# An antibody Fv against putative actin-depolymerizing factor 11

The starting design was an antibody Fv set against a helix and neighbouring loops of putative actin-depolymerizing factor 11, from flowering plants (Mesangiospermae). Every structure and outcome here reflects a computed prediction, not a laboratory measurement.

Target: MVLHDDCKLTFLELKERRTFRSIVYKIEDNMQVIVEKHHYKKMHGEREQSYEEFANSLPADECRYAILDIEFVPGERKICFIAWSPSTAKMRKKMIYSSTKDRFKRELDGIQVEFHATDLTDISLDAIRRRIN

Starting design: VH: QVQLVQSGAEVKKPGASVKVSCKASGYTFTSYFINWMRQAPGQGLEWMGWIFTGIGLTTYADKFQGRVTFTLDTSISTAYMELSRLRSDDTAVYYCAREDYYDDSGPFDYWGQGTLVTVSS VL: DVVMTQSPLSLPVTLGQPASISCRSSQSRPDNEREIEVHWYLQKPGQSPQLLIYLNSNLYSGVPDRFSGSGSGTDFTLKISRVEAEDVGVYYCMQNTLSPDTFGQGTKLEIK

Structure prediction before any mutation:
């Protein structure tokens, strides 16, 4: 498994500068992990709209990794790692994403909470709030 | 052209091990699953498992768990299947076949020519 | 495990006549899992299997268009519009949608 240089750089931008609210990663067919997309932090505390933008970016039948920067209580931000593994994704790909997850996470220093999600209810704002608290 | 060339026929005694090679050419080796099947004389195809050549992840059918090992030498684009503690009912033709990582539930589009393994006392 | 059941197991056919082979899976998909899709292979006498149809109905490159595939759910069919001598062999359906991969038991097509 090889990481595109942007994987760590984009994560550091989210972590250190909080430029991004979320990042979506994909494993390409050459086994390189890439940044597929990222979403900017909204200026006006539009948490539900920002979350919907992130959630809509997750494909219904394909695996991804994602990072979500979330702060329900001021000053208590959490960097969440999401292993997106929908039940309708190809089984072989679910196994590949599962097997490479820990190695990829080690490249992203500062992850505080991990979610394994098979649908959006596993990572709803309420589900994330319950887990973090 | 895509090609999978397997090692030659083997004759083994019960209790021995056999290692079958599958050399790939004509494509990017590390982006595919290599599936292993066998076919006993006069019988149907039986899936043994796969190895993903990009990271060496393996899955073995329950029947072979503990006796079969899949390995790779990516420097020569070759996959290996080793079956240990051979019995007479392991006599079969063993096949490798490739499956594209990128395609959804992709087929086995290219097969090796098969390797006859005969286990007899 | 998904069991793939083929019918008939033996299929004698007169040259030039149509042939139909059925494959049935023991399940279409578990709750919210991926729907099963089937591939069809032909093993000619003394040869390795070769791909004919993938993902139920897609004709593999170089395969004559007298071959066709159809089906969904648990019922899948391979059809040959006009059987030729070169079509002799054993036909297998297979699924690799759910683990473990499973083959049908095979249908031997022969000219009578």
């Amino acid at each position: 498994m090889v990481l595109h240089d942007d994987c760590k750089l984009t994560f550091l931008e989210l972590k250190e500068r909080r430029t991004f609210r979320s990042i979506v990663y994909k494993i390409e067919d050459n086994m390189q992990v890439i940044v597929e997309k990222h979403h900017y932090k909204k200026m006006h505390g539009e948490r539900e709209q920002s979350y919907e933008e992130f959630a809509n970016s997750l494909p219904a039948d394909e695996c991804r990794y994602a990072i979500l920067d979330i702060e329900f209580v001021p000053g208590e931000r959490k960097i969440c790692f999401i292993a997106w593994s929908p039940s309708t994704a190809k089984m072989r790909k679910k196994m590949i994403y599962s097997s490479t997850k820990d190695r990829f996470k080690r490249e992203l220093d500062g992850i505080q909470v991990e979610f394994h999600a098979t649908d959006l209810t596993d990572i709803s704002l309420d589900a994330i709030r319950r887990r973090i608290n | 052209q895509v090609q999978l060339v397997q090692s030659g026929a083997e004759v083994k005694k019960p209790g021995a091990s056999v290692k079958v090679s599958c050399k790939a050419s004509g494509y990017t080796f590390t982006s595919y699953f290599i599936n292993w099947m066998r076919q006993a004389p006069g019988q149907g195809l039986e899936w043994m498992g796969w190895i993903f050549t990009g990271i060496g992840l393996t899955t073995y059918a329950d029947k072979f768990q503990g006796r079969v090992t899949f390995t790779l030498d990516t420097s020569i684009s070759t996959a290996y299947m080793e079956l240990s503690r051979l019995r007479s009912d392991d006599t079969a033709v063993y096949y490798c076949a490739r499956e594209d990582y990128y395609d959804d539930s992709g087929p086995f589009d290219y097969w090796g020519q098969g390797t006859l393994v005969t286990v007899s006392s | 495990d998904v069991v793939m059941t083929q019918s008939p197991l033996s299929l004698p056919v007169t040259l030039g006549q149509p042939a139909s082979i059925s494959c049935r899976s023991s399940q279409s998909r578990p709750d919210n899992e991926r729907e099963i899709e089937v591939h069809w292979y032909l093993q000619k006498p003394g040869q390795s299997p070769q791909l004919l149809i993938y993902l139920n109905s897609n004709l593999y490159s170089g395969v004559p268009d007298r071959f066709s595939g159809s089906g969904s759910g648990t019922d899948f069919t391979l059809k040959i519009s006009r059987v030729e001598a070169e079509d002799v062999g054993v036909y297998y359906c297979m699924q690799n949608t759910l683990s473990p991969d499973t083959f049908g038991q095979g249908t031997k097509l022969e000219i009578k």

Numbering is sequential along each chain, and binder residues are marked heavy or light.

Target Arg92 lay against heavy Phe33 and Trp50, hydrogen-bonded to heavy Asn35, and formed salt bridges with heavy Glu99 and light Asp101. Heavy Phe52, Ile55 and Leu57 together covered target Met31, Met95, Ile96, Ser99 and Thr100. The third heavy loop reached target Asp29, Lys90 and Lys93, while the first light loop met target Ser87 and Thr88. Each trial made swaps in the incumbent, the best design so far.

## Trial 1

The first swaps were heavy Ile55Glu/Asp103Ser/Ser105Arg. The isoleucine had rested on target Ile96 and Thr100, the aspartate's backbone had hydrogen-bonded to target Lys90, and the serine had grazed that lysine.

The predicted verdict was strongly destabilizing for binding. No reliable pose emerged. Placing a charge against a nonpolar patch may have been costly, but the three effects could not be separated.

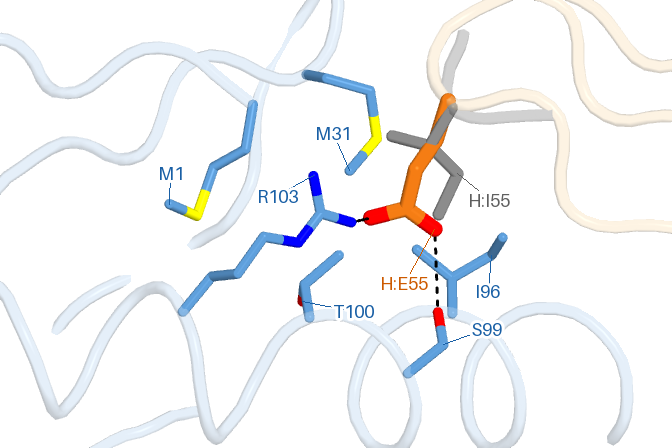
Heavy Ile55Glu is shown with the old side chain gray, the new one orange, and target residues including Ile96 and Thr100 blue. Dashes in these pictures mark polar contacts in a single prediction; a bond that most other predictions lack is treated as absent in the text.

## Trial 2

Heavy Ser31Tyr/Tyr101Ile came with light Glu33His. The serine had hydrogen-bonded to target Asp29's backbone, and the tyrosine had lain against target Asp29, Lys93 and Ile96. The glutamate had skimmed target Ser87, Thr88, Met91 and Lys94.

Introduced into the incumbent, these swaps produced a large loss in predicted binding. The antibody could not be placed with confidence. Losing the broad aromatic ring was one plausible cause among several.

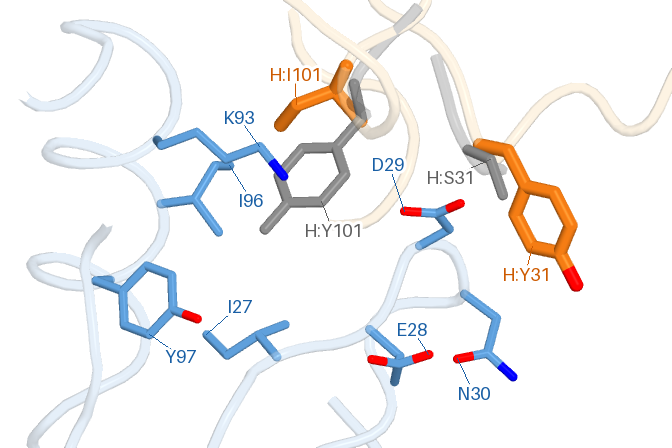
Heavy Tyr101Ile and Ser31Tyr appear near target Asp29, Lys93 and Ile96.

## Trial 3

Light Arg34Glu reversed the charge of a residue that had leaned on target Thr88 and hydrogen-bonded to its backbone.

This was likely a major setback, and it left no trustworthy pose. Glutamate cannot donate arginine's hydrogen bond, and nearby target Asp61 may have repelled it.

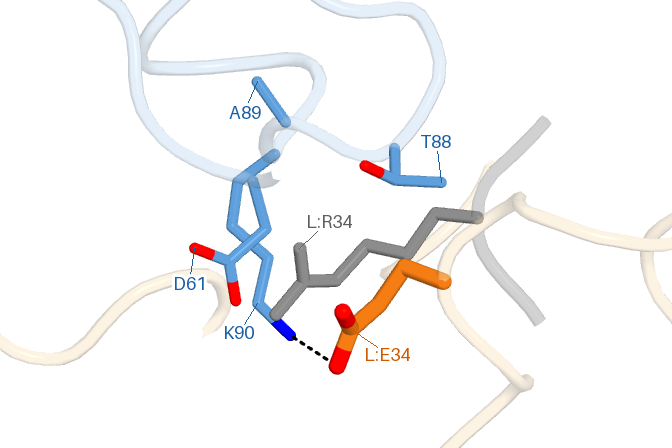
Light Arg34Glu is shown with target Asp61, Thr88, Ala89 and Lys90.

## Trial 4

Heavy Tyr102Gln replaced a residue that had touched target Asp29 and, through its own backbone, hydrogen-bonded to target Lys93.

According to the prediction, the variant bound about as well as the incumbent, which stayed. Glutamine kept the Asp29 contact but lost the hydrogen bond, and contacts around target Lys90 shifted. The ring therefore seemed dispensable.

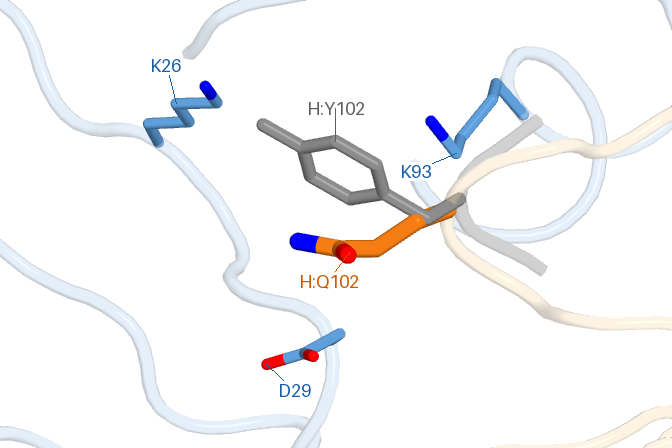
Heavy Tyr102Gln appears beside target Lys26, Asp29 and Lys93.

## Trial 5

Light Glu33Thr shortened a side chain that had only brushed target Ser87, Thr88, Met91 and Lys94.

The computed verdict was neutral for binding, and the swap was dropped. Threonine still grazed Ser87 and Thr88, suggesting a peripheral position where the charge mattered little.

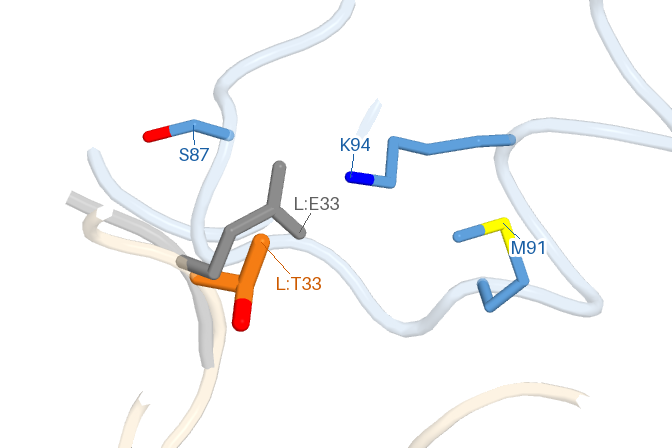
Light Glu33Thr is drawn with target Ser87, Met91 and Lys94.

## Trial 6

Heavy Asp100Leu put a hydrophobic side chain where aspartate had made only glancing contact with target Lys90.

The swap produced a steep loss in modelled binding, with no dependable pose. So faint a contact did not explain this, though leucine may have disturbed the loop's shape.

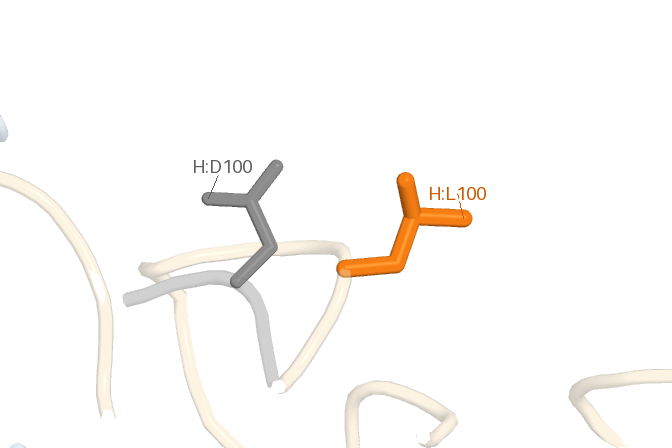
Heavy Asp100Leu is shown with no target residue close enough to draw.

## Trial 7

Light Asn96Leu exchanged a polar amide at the fringe of target Arg92 for a similarly sized hydrocarbon.

It was likely a large improvement, and it became the incumbent. Leucine itself still only grazed Arg92. Elsewhere, heavy Tyr102 gained a hydrogen bond to target Lys26, and target Lys90 traded its bond to heavy Asp103's backbone for a salt bridge with heavy Asp104. The benefit may thus have been indirect, arising from a resettled third heavy loop.

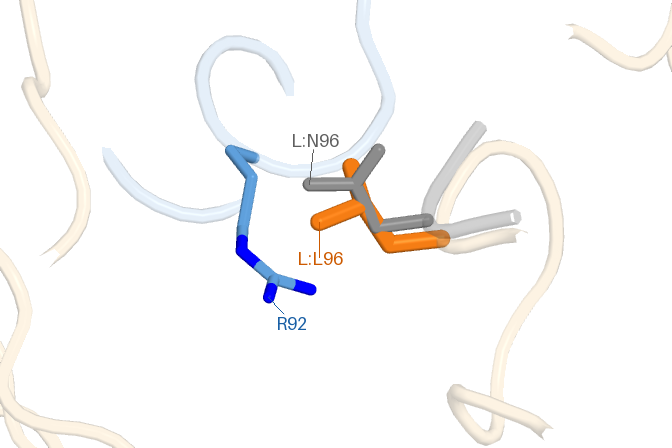
Light Asn96Leu appears beside target Arg92.

## Trial 8

Heavy Asp103Tyr placed an aromatic ring at a position that by now scarcely reached target Lys90.

The variant was predicted to bind far worse than the incumbent. Its pose was uncertain, so the cause was too. Added bulk, or lost negative charge near the target's lysines, could have been responsible.

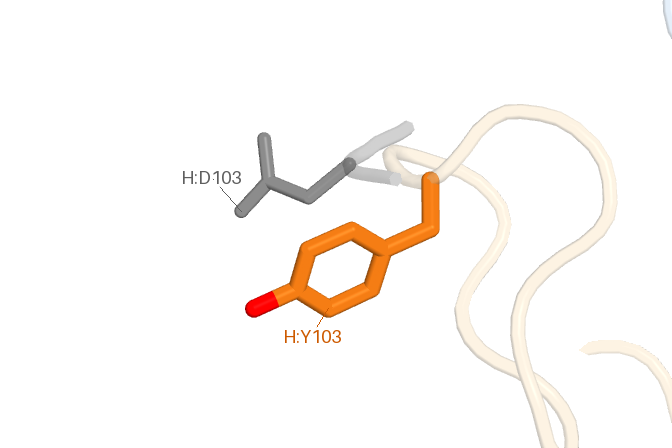
Heavy Asp103Tyr is shown with no target residue within drawing range.

## Trial 9

Light Ser99Leu enlarged a residue in the third light loop that had no consistent contact with the target.

Added to the incumbent, it produced a gain in predicted binding and was carried forward. Leucine reached target Met91 and Met95, and light Leu96 settled against target Arg92, although heavy Leu57 left target Ile96. Covering two flexible, nonpolar methionines probably supplied the gain.

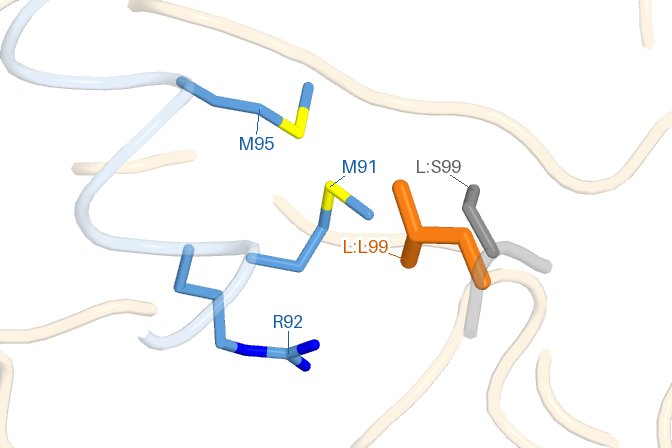
Light Ser99Leu is drawn with target Met91, Arg92 and Met95.

## Trial 10

Heavy Pro107Ala changed a loop residue that had made no lasting target contact.

This was likely a severe setback. Alanine also stayed clear of the target, while heavy Tyr102 lost its packing against target Lys26 and heavy Asp104's backbone gained a hydrogen bond to target Lys90. These shifts hardly explained the loss. Proline restricts the backbone and may have braced the loop.

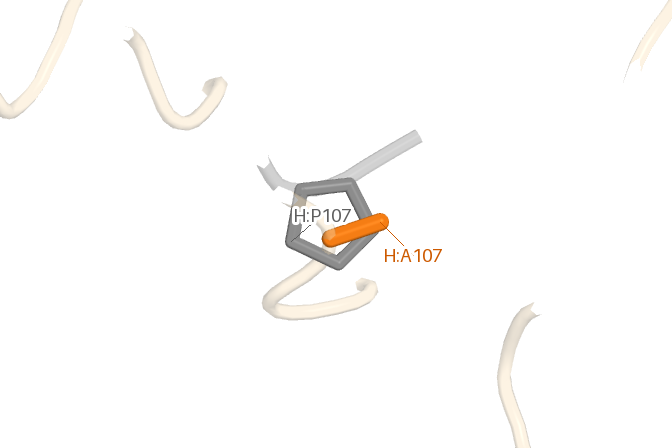
Heavy Pro107Ala appears with no target residue near enough to include.

## Trial 11

Heavy Asp100Pro/Tyr102Asp was combined with light Glu33Gly. The aspartate had lacked a steady target partner, whereas the tyrosine had lain against target Lys26, Glu28 and Asp29, hydrogen-bonding to the lysine. The glutamate had brushed target Ser87, Thr88 and Met91.

According to the prediction, this variant bound better than the incumbent, which it replaced. Proline made no steady contact, glycine grazed Thr88, and the new aspartate sat near the like-charged Asp29. Heavy Tyr101, however, gained contact with target Glu28 and a hydrogen bond to target Ile27's backbone, and heavy Leu57 regained target Ile96. Heavy Asp104's salt bridge and light Arg34's packing against Thr88 were lost. A reshaped loop may have seated heavy Tyr101 better, but no single swap could be credited.

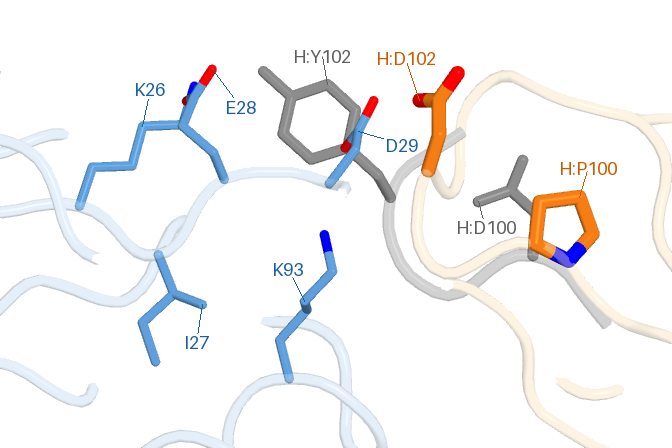
Heavy Tyr102Asp and Asp100Pro are shown with target Lys26 through Asp29 and Lys93.

## Trial 12

Light Asn32Gly removed a side chain that had hydrogen-bonded to target Ser87's backbone.

The predicted verdict was neutral for binding, so the incumbent stood. Glycine made no stable contact, and the incumbent's salt bridges from light Arg34 to target Asp61 and from light Glu37 to target Lys90 disappeared. Heavy Tyr101 exchanged packing against target Ile27 for a backbone hydrogen bond to target Lys93, and light Arg34 again leaned on target Thr88. The losses were apparently minor or offset.

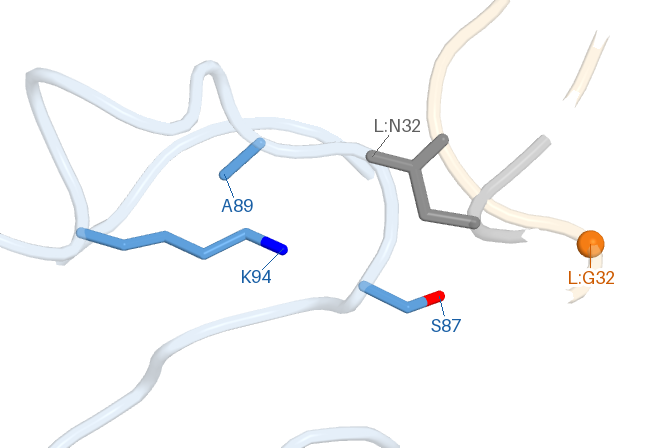
Light Asn32Gly appears with target Ser87, Ala89 and Lys94.

## Trial 13

Heavy Leu57Val trimmed a side chain that had spanned target Met95, Ile96 and Ser99.

In the incumbent, it produced a loss in computed binding. Valine merely grazed Ser99, while heavy Tyr101's hydrogen bond to target Ile27 and light Arg34's bridge to target Asp61 vanished. Though still hydrophobic, valine was probably too short to cover this face of the helix.

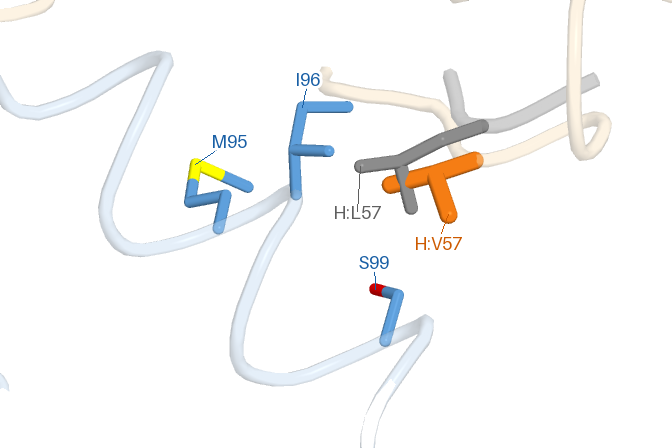
Heavy Leu57Val is drawn beside target Met95, Ile96 and Ser99.

## Trial 14

Heavy Leu57Val returned with light Asn32Asp/Leu99Val. The heavy leucine had covered target Met95, Ile96 and Ser99, the asparagine had bonded to target Ser87's backbone, and the light leucine had covered target Met91 and Met95.

The combination was likely a setback. Heavy Val57 retained only Ser99, both new light residues made just glancing contacts, and heavy Tyr101 lost hold of target Ile27. Reduced hydrophobic reach again seemed plausible, but because the heavy swap was unfavorable alone, the light swaps' share remained unknown.

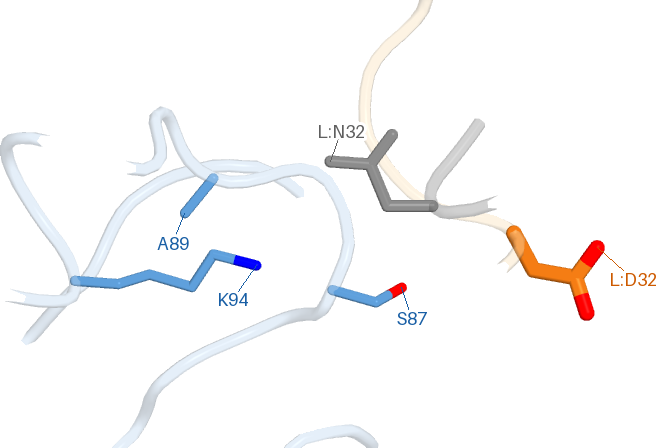
Light Asn32Asp is shown with target Ser87, Ala89 and Lys94.

## Trial 15

Heavy Glu99Met/Gly106Asp accompanied the reversion light Leu96Asn. The glutamate and leucine had both pressed against target Arg92, the former through a salt bridge as well. The glycine had no regular target contact.

The modelled verdict was strongly destabilizing for binding, and no convincing pose remained. Removing a charge partner while undoing an earlier gain probably disrupted the arginine's pocket, and replacing glycine may also have strained the loop.

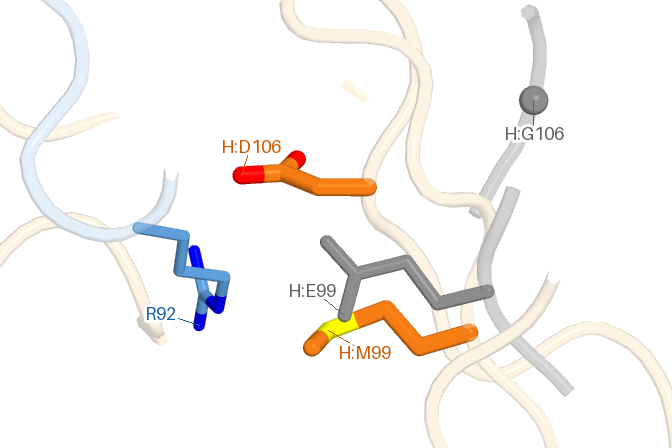
Heavy Glu99Met and Gly106Asp appear with target Arg92.

## Trial 16

Heavy Tyr101His put a smaller ring where tyrosine had contacted target Ile27, Glu28, Asp29, Met31, Lys93 and Ile96 and hydrogen-bonded to Ile27's backbone.

This swap produced a large drop in expected binding. Histidine hydrogen-bonded to Lys93 and to Asp29's backbone but packed against only Asp29 and Ile96. Salt bridges to target Asp61, Lys90 and Lys93 were also lost. The new hydrogen bonds apparently could not replace tyrosine's broad coverage.

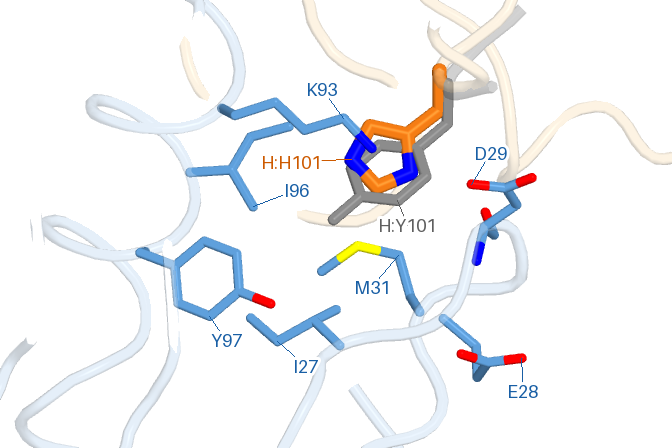
Heavy Tyr101His is drawn among target residues including Ile27, Asp29, Met31, Lys93 and Ile96.

## Trial 17

Heavy Glu99Tyr replaced the acid that had lain against target Arg92 and formed a salt bridge with it.

The prediction had this variant binding worse than the incumbent. Tyrosine kept the packing, and light Leu96's backbone gained a hydrogen bond to Arg92, but the salt bridge was gone. So were heavy Asp103's hydrogen bond to target Lys90 and bridges to target Lys93 and Asp61. Packing seemed an incomplete substitute for charge pairing.

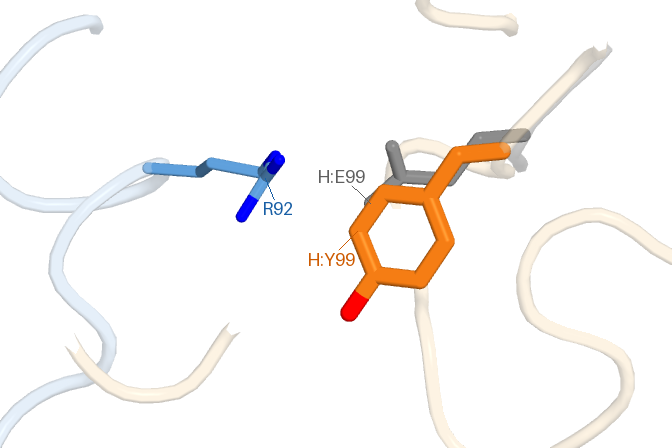
Heavy Glu99Tyr is shown beside target Arg92.

## The final design and what the target wants

The overall best was the incumbent from trial 11, carrying heavy Asp100Pro/Tyr102Asp and light Glu33Gly/Asn96Leu/Ser99Leu. It was predicted to bind far better than the start, with a confidently modelled interface.

Final design: VH: QVQLVQSGAEVKKPGASVKVSCKASGYTFTSYFINWMRQAPGQGLEWMGWIFTGIGLTTYADKFQGRVTFTLDTSISTAYMELSRLRSDDTAVYYCAREPYDDDSGPFDYWGQGTLVTVSS VL: DVVMTQSPLSLPVTLGQPASISCRSSQSRPDNGREIEVHWYLQKPGQSPQLLIYLNSNLYSGVPDRFSGSGSGTDFTLKISRVEAEDVGVYYCMQLTLLPDTFGQGTKLEIK

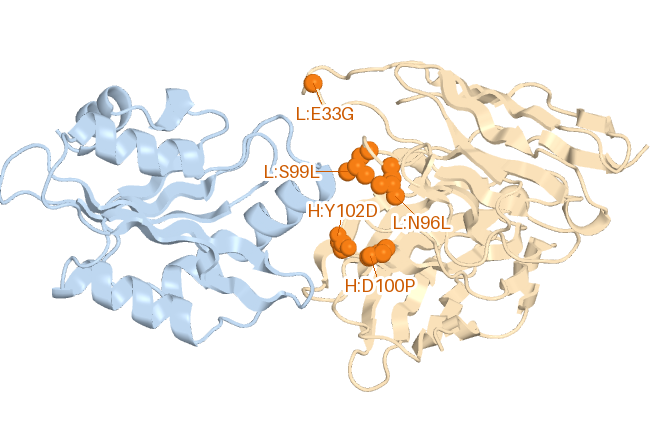
The final complex shows the target in pale blue, the binder in pale orange, and side chains changed from the start as orange spheres.

The predictions favored enclosing target Arg92 with aromatic rings at heavy 33 and 50, asparagine at heavy 35, acids at heavy 99 and light 101, and leucine at light 96. They favored tyrosine at heavy 101, spanning from target Ile27 to the helix, and leucines at heavy 57 and light 99 to reach target Met91, Met95 and Ile96. Arginine at light 34, aspartate at heavy 103 and proline at heavy 107 were worth keeping, while light 32, light 33 and heavy 102 tolerated some change.

They disfavored shortening heavy Leu57, shrinking heavy Tyr101, removing heavy Glu99's charge and reversing light Arg34's. Nor did sparse contact make a position safe to change: heavy 100 accepted proline alongside other swaps yet fared badly with leucine, suggesting that the residues shaping the third heavy loop deserve as much care as those touching the target.